User: The target is a GatB/YqeY domain-containing protein from Betaproteobacteria.

Target sequence: MTLKARINEDVKAAMRARDAKTLGPLRLLMAAIKQKEVDERITLDDDAIVAVIGKMLKQRRDSITPYAAAGRVDMSEVSRLVKMRLVAGA

Starting minibinder: SSLSSSSRRIRLIVLFFILYLLLPILLEAKSPKERERVRESIRRILEEIVEVDPDYRDIVRLIWSVVKPGDPRLIRRLLEEIADFIEEEIKRLQ

Backbone model:
Amino acid sequence: MTLKARINEDVKAAMRARDAKTLGPLRLLMAAIKQKEVDERITLDDDAIVAVIGKMLKQRRDSITPYAAAGRVDMSEVSRLVKMRLVAGA
Amino acid sequence: SSLSSSSRRIRLIVLFFILYLLLPILLEAKSPKERERVRESIRRILEEIVEVDPDYRDIVRLIWSVVKPGDPRLIRRLLEEIADFIEEEIKRLQ
């Protein structure tokens, strides 16, 4: 089964679960795939779909405001804080 | 049934990307009921990640421990960690 077919199954599963919040992201991904297939007149294979995801991720990271920079925490510190939260929640 | 290592990796990239897209919606939720709906959507994605690869169980529990209380600072750091993870996984497919 191709990745495209599996993403279509994810859409169907979200519809069956009445999961409107997940449908949005899934439809956004499918629209990006379809746009590229139409523009290039091809069917995307799995590697090409992964490339679409990579591009979408980069675009979204570029649009995120840098407010985290003003209160920036080391990445290992974030992992440690999250682990401490998990222990406290047990 | 069982997926190849490459197919499993690609499936996980999709699921983590959907998670990446859901987390800002959690931050932007306008009501406790909307926030709860987004949280439930996130929980379903996390469950599917573990179904694809049970080795992710500890990471998924960690992610849920951040998502459930909904602390915006921790969720924003989680977004950066997920983005880094997806980028690293994409690089490994090359």

All structures and binding outcomes here are computed predictions, not measurements.

Binder D58, in helix 3, has no consistent contact with the target. What's the verdict on D58S?

Expert: Strongly unfavourable, with much weaker predicted binding. The variant cannot be placed reliably on the target, and the contacts don't explain why. The starting design remains the current lead.

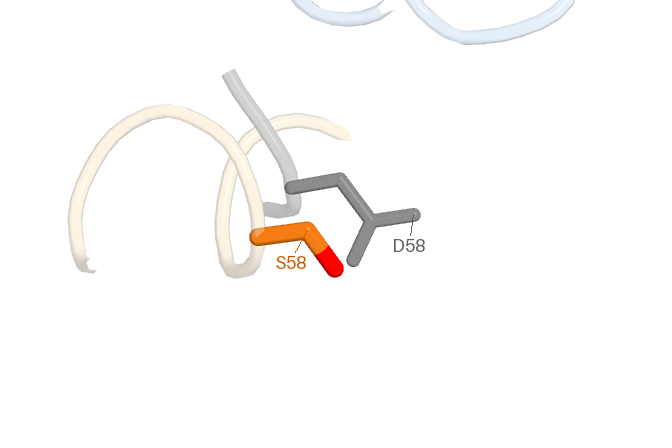
The binder's D58S site, with no target residue near enough to draw; close-ups show the old side chain in gray, the new one in orange and target residues in blue. Only one of the repeated predictions is pictured each time, with dashes for its possible hydrogen bonds; only those that persist from model to model count as bonds in the text.

User: Binder E80, in helix 4, forms a salt bridge with target R61. How does E80D stack up against the current lead?

Expert: Roughly level in predicted binding, so it isn't kept. The aspartate still pairs with target R61, and binder A83 gains contact with target L57. This position seems to tolerate a shorter side chain.

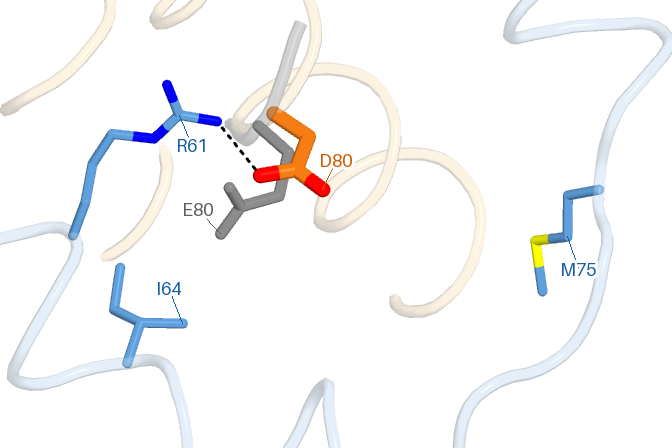
Binder edit E80D with target R61, I64 and M75.

User: In helix 1, binder V14 rests against target L3 and I7, and binder Y20 against target L57 and R60. Is the V14F and Y20E variant worse at binding than the current lead?

Expert: Yes, it's predicted to be far worse, and no dependable complex emerges. Phenylalanine may crowd a space suited to valine, while glutamate gives up the ring that covers target L57. Either edit could be responsible, and both are dropped.

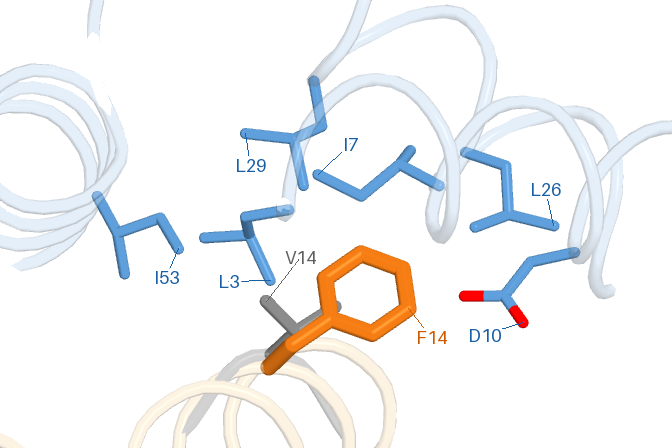
Binder edit V14F, overlaid on the earlier pose, with target L3, I7, L26, L29 and I53.

User: Binder L21, in helix 1, touches target P25 and R60, and binder E80 pairs with target R61. What's the verdict on L21V with E80A?

Expert: Unfavourable: predicted binding falls sharply, and the binder's placement becomes uncertain. Valine may be too short to fill leucine's space, and alanine cannot form a salt bridge, but this variant doesn't separate those effects. Neither edit is kept.

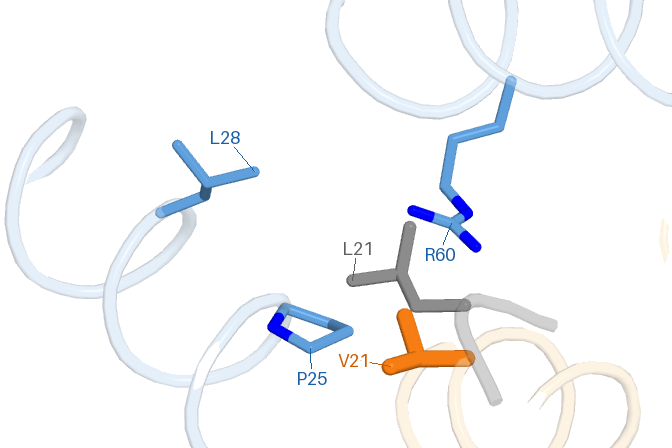
Binder edit L21V with target P25, L28 and R60.

User: Binder S41, in helix 2, hydrogen-bonds to target D19. How does S41H compare with the current lead?

Expert: Far behind it in the predictions, so serine stays. There is no trustworthy pose to inspect, but a histidine ring may be too bulky where a small hydroxyl reaches the target's aspartate.

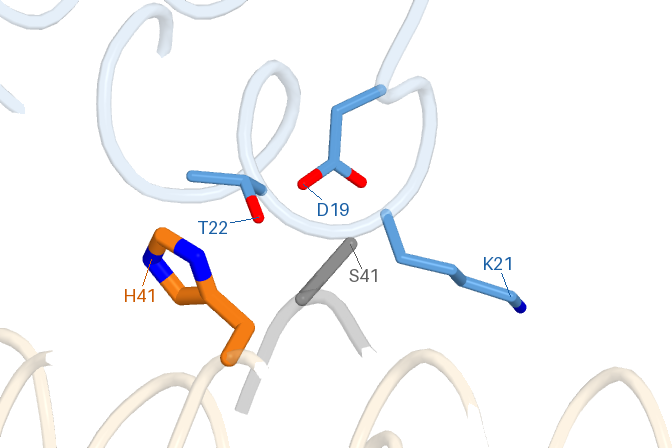
Binder edit S41H with target D19, K21 and T22.

User: Binder E81, in helix 4, hydrogen-bonds to target S79. Is E81I worse at binding than the current lead?

Expert: Yes, it's modelled as worse and is set aside. Isoleucine lies against target V78, S79 and V82, and binder L74 now meets target V73. The added nonpolar contact apparently doesn't make up for losing glutamate's charge and hydrogen bond.

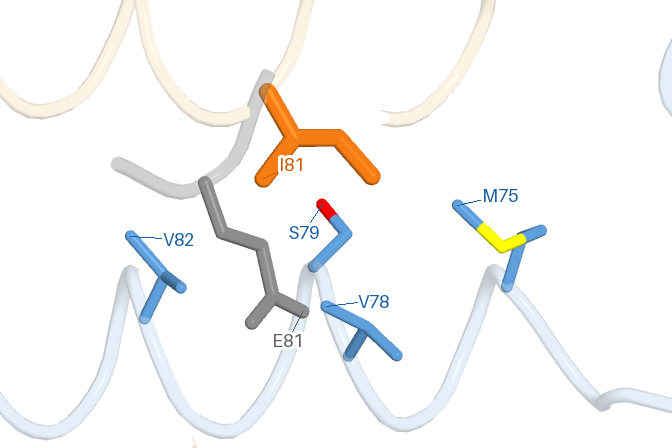
Binder edit E81I with target M75, V78, S79 and V82.

User: Binder I86, also in helix 4, sits against target L57. What's the verdict on I86Y?

Expert: Very unfavourable, with much weaker binding expected, so isoleucine stays. No convincing bound arrangement appears. Tyrosine's long ring and polar tip may not fit where a compact hydrophobic side chain meets the target helix.

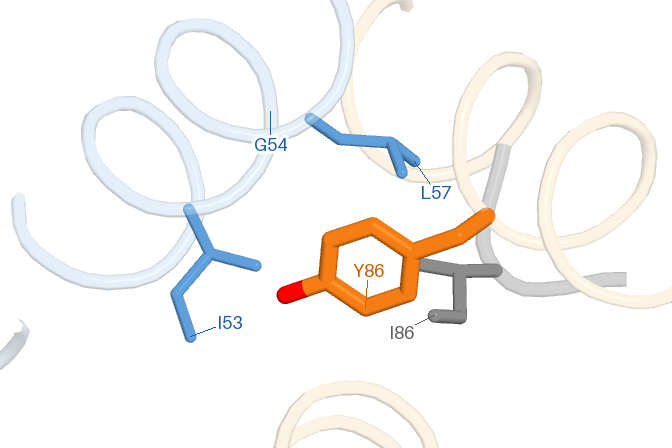
Binder edit I86Y, overlaid on the earlier pose, with target I53, G54 and L57.

User: Binder I18, in helix 1, contacts target P25 and L26. Binder E87, in helix 4, lies along target L57 and R61, forming a salt bridge with the latter. How does I18L with E87I stack up?

Expert: Far behind the current lead in computed binding, with no reliable pose. Leucine branches differently from isoleucine and may fit poorly, while E87I removes a charge partner for target R61. The loss can't be assigned to either edit, and neither goes forward.

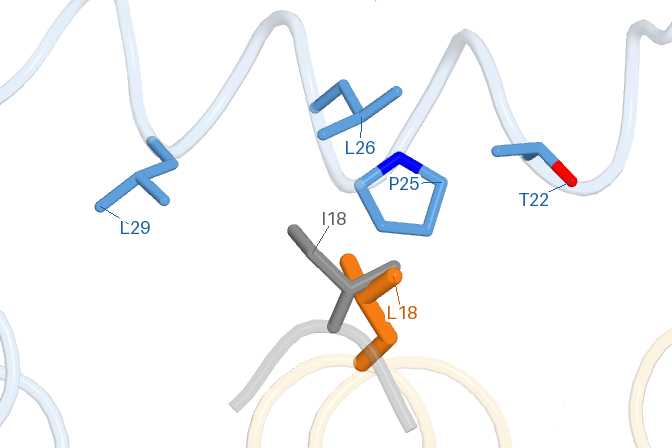
Binder edit I18L with target T22, P25, L26 and L29.

User: Is I18F alone, at that same contact with target P25 and L26, worse than the current lead?

Expert: Yes, predicted binding is much worse, and the edit is dropped. How this variant would sit on the target is unresolved. Phenylalanine is hydrophobic too, which suggests that size and shape matter at this site.

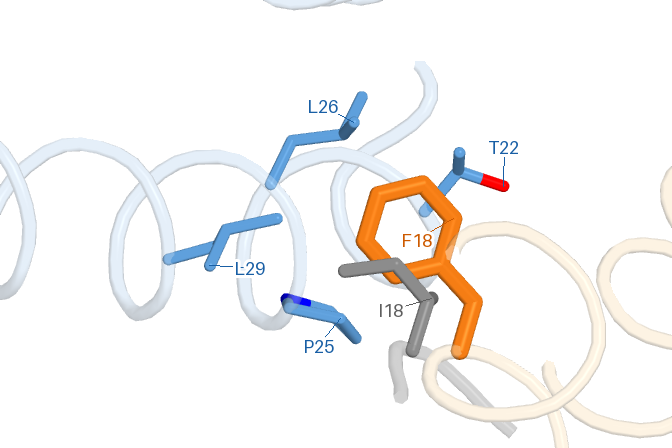
Binder edit I18F with target T22, P25, L26 and L29.

User: Binder D55, in helix 3, makes no lasting target contact, and binder R73, in helix 4, only grazes target G71 and V73. What's the verdict on D55R with R73N?

Expert: Favourable: predicted binding improves, and this variant becomes the current lead. Binder R55 still has no regular partner, and binder N73 just brushes target M75. These contacts don't explain the gain, and neither edit can be credited alone.

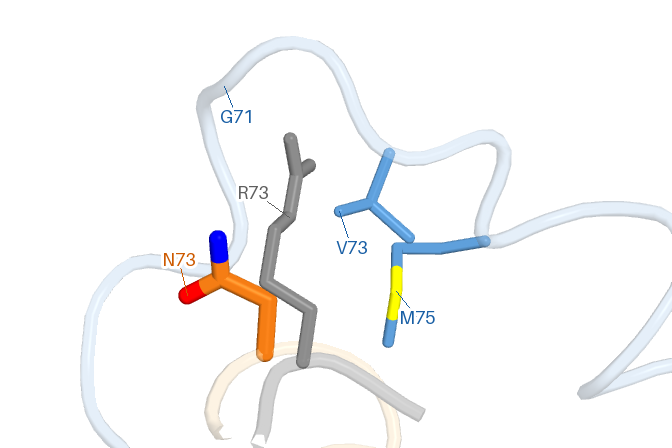
Binder edit R73N with target G71, V73 and M75.

User: Binder I10, in helix 1, nestles against target L3 and V50. How does I10Q stack up against the current lead?

Expert: Ahead of it in predicted binding, so I10Q joins D55R and R73N in the current lead. Glutamine keeps the contacts with target L3 and V50 and adds a hydrogen bond to target D47. It plausibly suits a border between nonpolar and charged surface, offering a hydrocarbon stem and a polar tip. Changes elsewhere may also matter: binder D58 gains a salt bridge to target R85, while binder E80 loses its bridge to target R61.

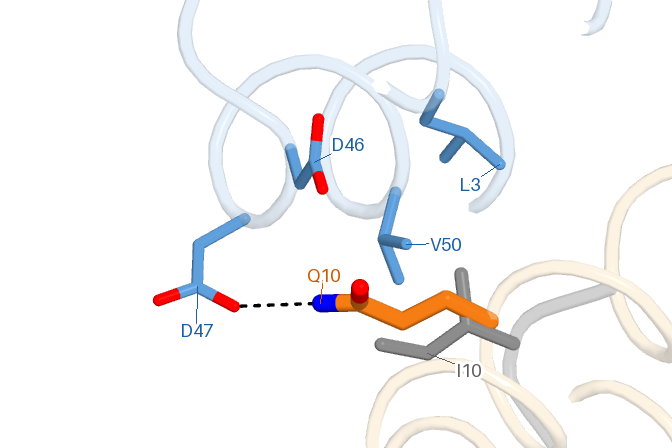
Binder edit I10Q with target L3, D46, D47 and V50.

User: Binder L78, in helix 4, makes only glancing contact with target V82. Is L78V worse than the current lead?

Expert: No, they're comparable in predicted binding, and the edit isn't adopted. Valine skims target V82 in the same way, so this contact probably contributes little with either side chain.

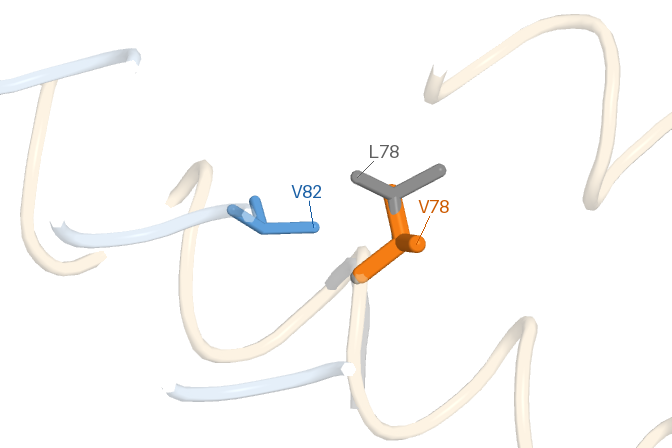
Binder edit L78V with target V82.

User: Binder I18 still sits against target P25 and L26. What's the verdict on I18H?

Expert: Unfavourable, with a large drop in modelled binding, so isoleucine stays. Histidine touches target L26 and hydrogen-bonds to the backbone of target T22, but no longer covers target P25. Binder S41 also gains a hydrogen bond to target T22, while binder E48 comes near the like-charged target D10. Binder F16 and L22 lose contact with target L86 and K21, respectively. Taken with I18F, this suggests that a ring, polar or not, fits less well than isoleucine.

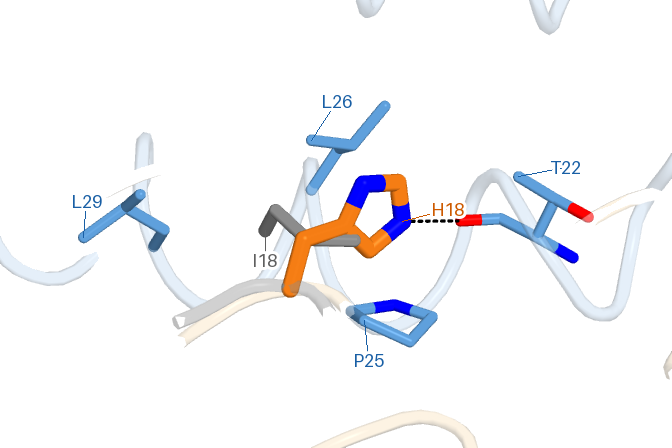
Binder edit I18H with target T22, P25, L26 and L29.

User: Binder R44, in helix 2, forms a salt bridge with target D19. Binder E87 does so with target R61 and also touches target L57. How does R44E with E87K compare with the current lead?

Expert: Far behind it, according to the predictions, and both edits are discarded. Binder E44 now faces the negative target D19, and binder K87 the positive target R61. Binder L62 loses contact with target V82, though binder S41 gains a hydrogen bond to target T22. Turning attraction into repulsion is the likely cause, but each reversal's share is unknown.

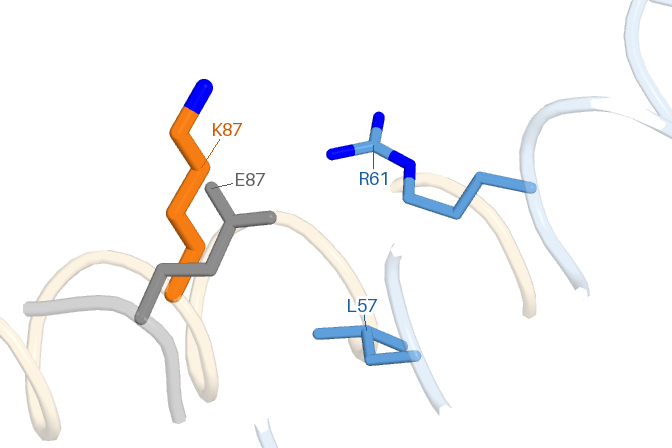
Binder edit E87K with target L57 and R61.

User: The binder's own L3, early in helix 1, has no stable target contact. Is L3M worse than the current lead?

Expert: No, expected binding is about the same, and leucine is retained. Methionine doesn't engage the target either, which probably explains the tolerance. Binder F16 loses contact with target L86 at no evident cost.

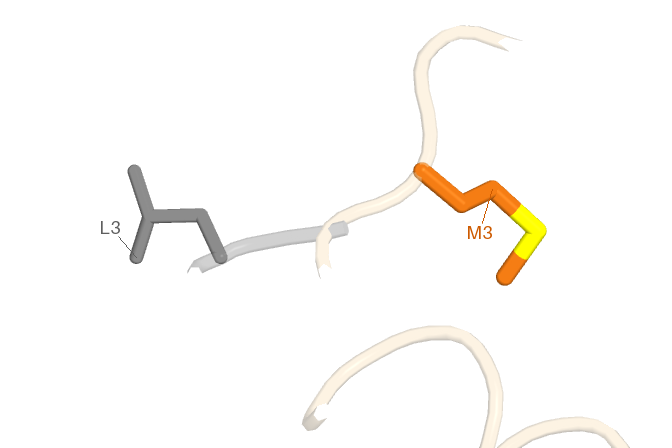
Binder edit L3M, with the old binder overlaid on the new pose and no target residue near enough to draw.

User: Binder I25, in helix 1, touches target P25. In the current lead, binder E80 lies against target R72 and forms a salt bridge with it. What's the verdict on I25Q with E80K?

Expert: Neutral. Predicted binding is essentially unchanged, so neither edit is kept. Binder Q25 hydrogen-bonds to the backbone of target K21, and binder K80 only just reaches target R61. Binder I59 and E81 pick up contacts with target A88 and L81, while binder F16, L22 and D58 lose theirs with target L86, P25 and R85, respectively. The gains and losses may cancel out.

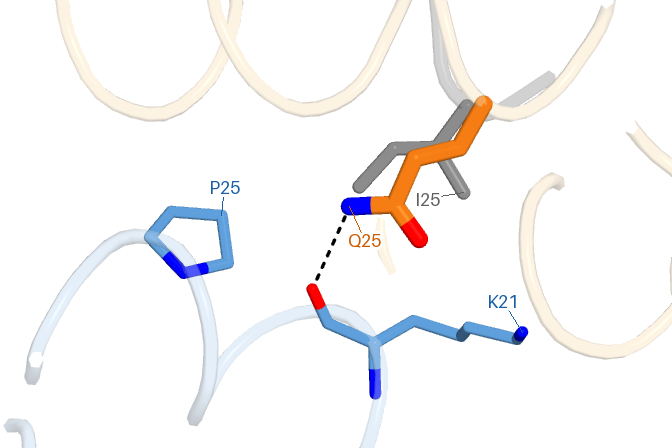
Binder edit I25Q with target K21 and P25.

User: Binder L22, in helix 1, rests on target K21 and P25, and binder S41 hydrogen-bonds to target D19. How does L22Q with S41N stack up?

Expert: Behind the current lead in predicted binding, so both edits are left out. Binder Q22 hydrogen-bonds to target T22, and binder N41 keeps the bond to target D19, but the pose shifts. Binder I13 moves from target I53 to V50, binder F17 and I25 gain contact with target L29 and K21, and binder R11 loses its contact with target R6 and its salt bridge to target D10. Losing leucine's packing may let the binder slide, though the larger residue at position 41 could also contribute.

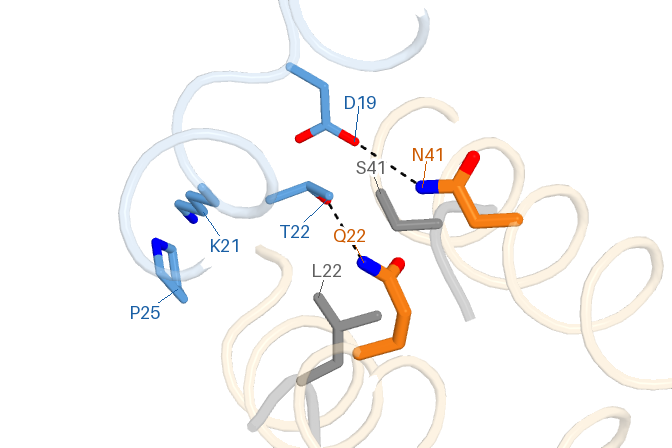
Binder edits L22Q and S41N with target D19, K21, T22 and P25.

User: Which design is best overall, and what does this target want from a binder?

Expert: The best carries I10Q, D55R and R73N. It is predicted to bind far better than the starting design, with a confidently modelled interface.

Final sequence: SSLSSSSRRQRLIVLFFILYLLLPILLEAKSPKERERVRESIRRILEEIVEVDPRYRDIVRLIWSVVKPGDPNLIRRLLEEIADFIEEEIKRLQ

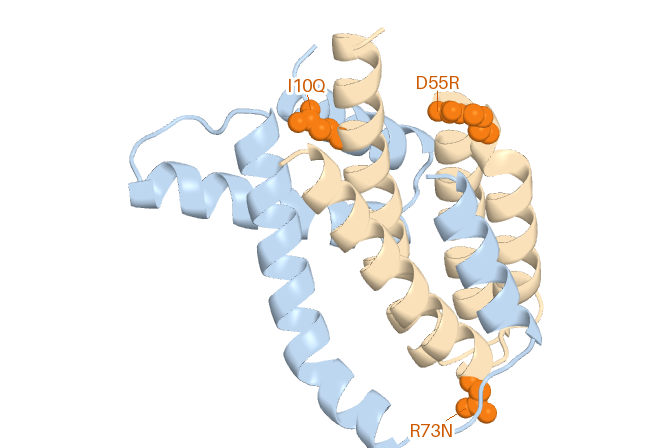
The whole final complex, with the target in pale blue, the binder in pale orange and the side chains changed by I10Q, D55R and R73N as orange spheres.

The predictions favour a closely fitted hydrophobic face on binder helix 1. Its V14, F17, I18, Y20, L21 and L22 cover a target surface that includes L3, I7, P25, L26, I53 and L57, with binder I86 adding contact from helix 4. At the edge of that face, they favour glutamine at binder position 10, which packs while reaching target D47, and a small serine at position 41 beside target D19.

They also favour complementary charges, with binder R44 facing target D19 and binder E87 facing target R61, although these are only reversed together. Binder R55 and N73 help as a pair, and aspartate is preferred to serine at position 58, so residues with little visible contact can still matter. Binder positions 3, 78 and 80 tolerate conservative edits.

The edits to avoid, by these predictions, are rings in place of binder I18, S41 or I86, like charges facing the target's, and isoleucine in place of binder E81. A new hydrogen bond looks most useful when the existing packing is preserved.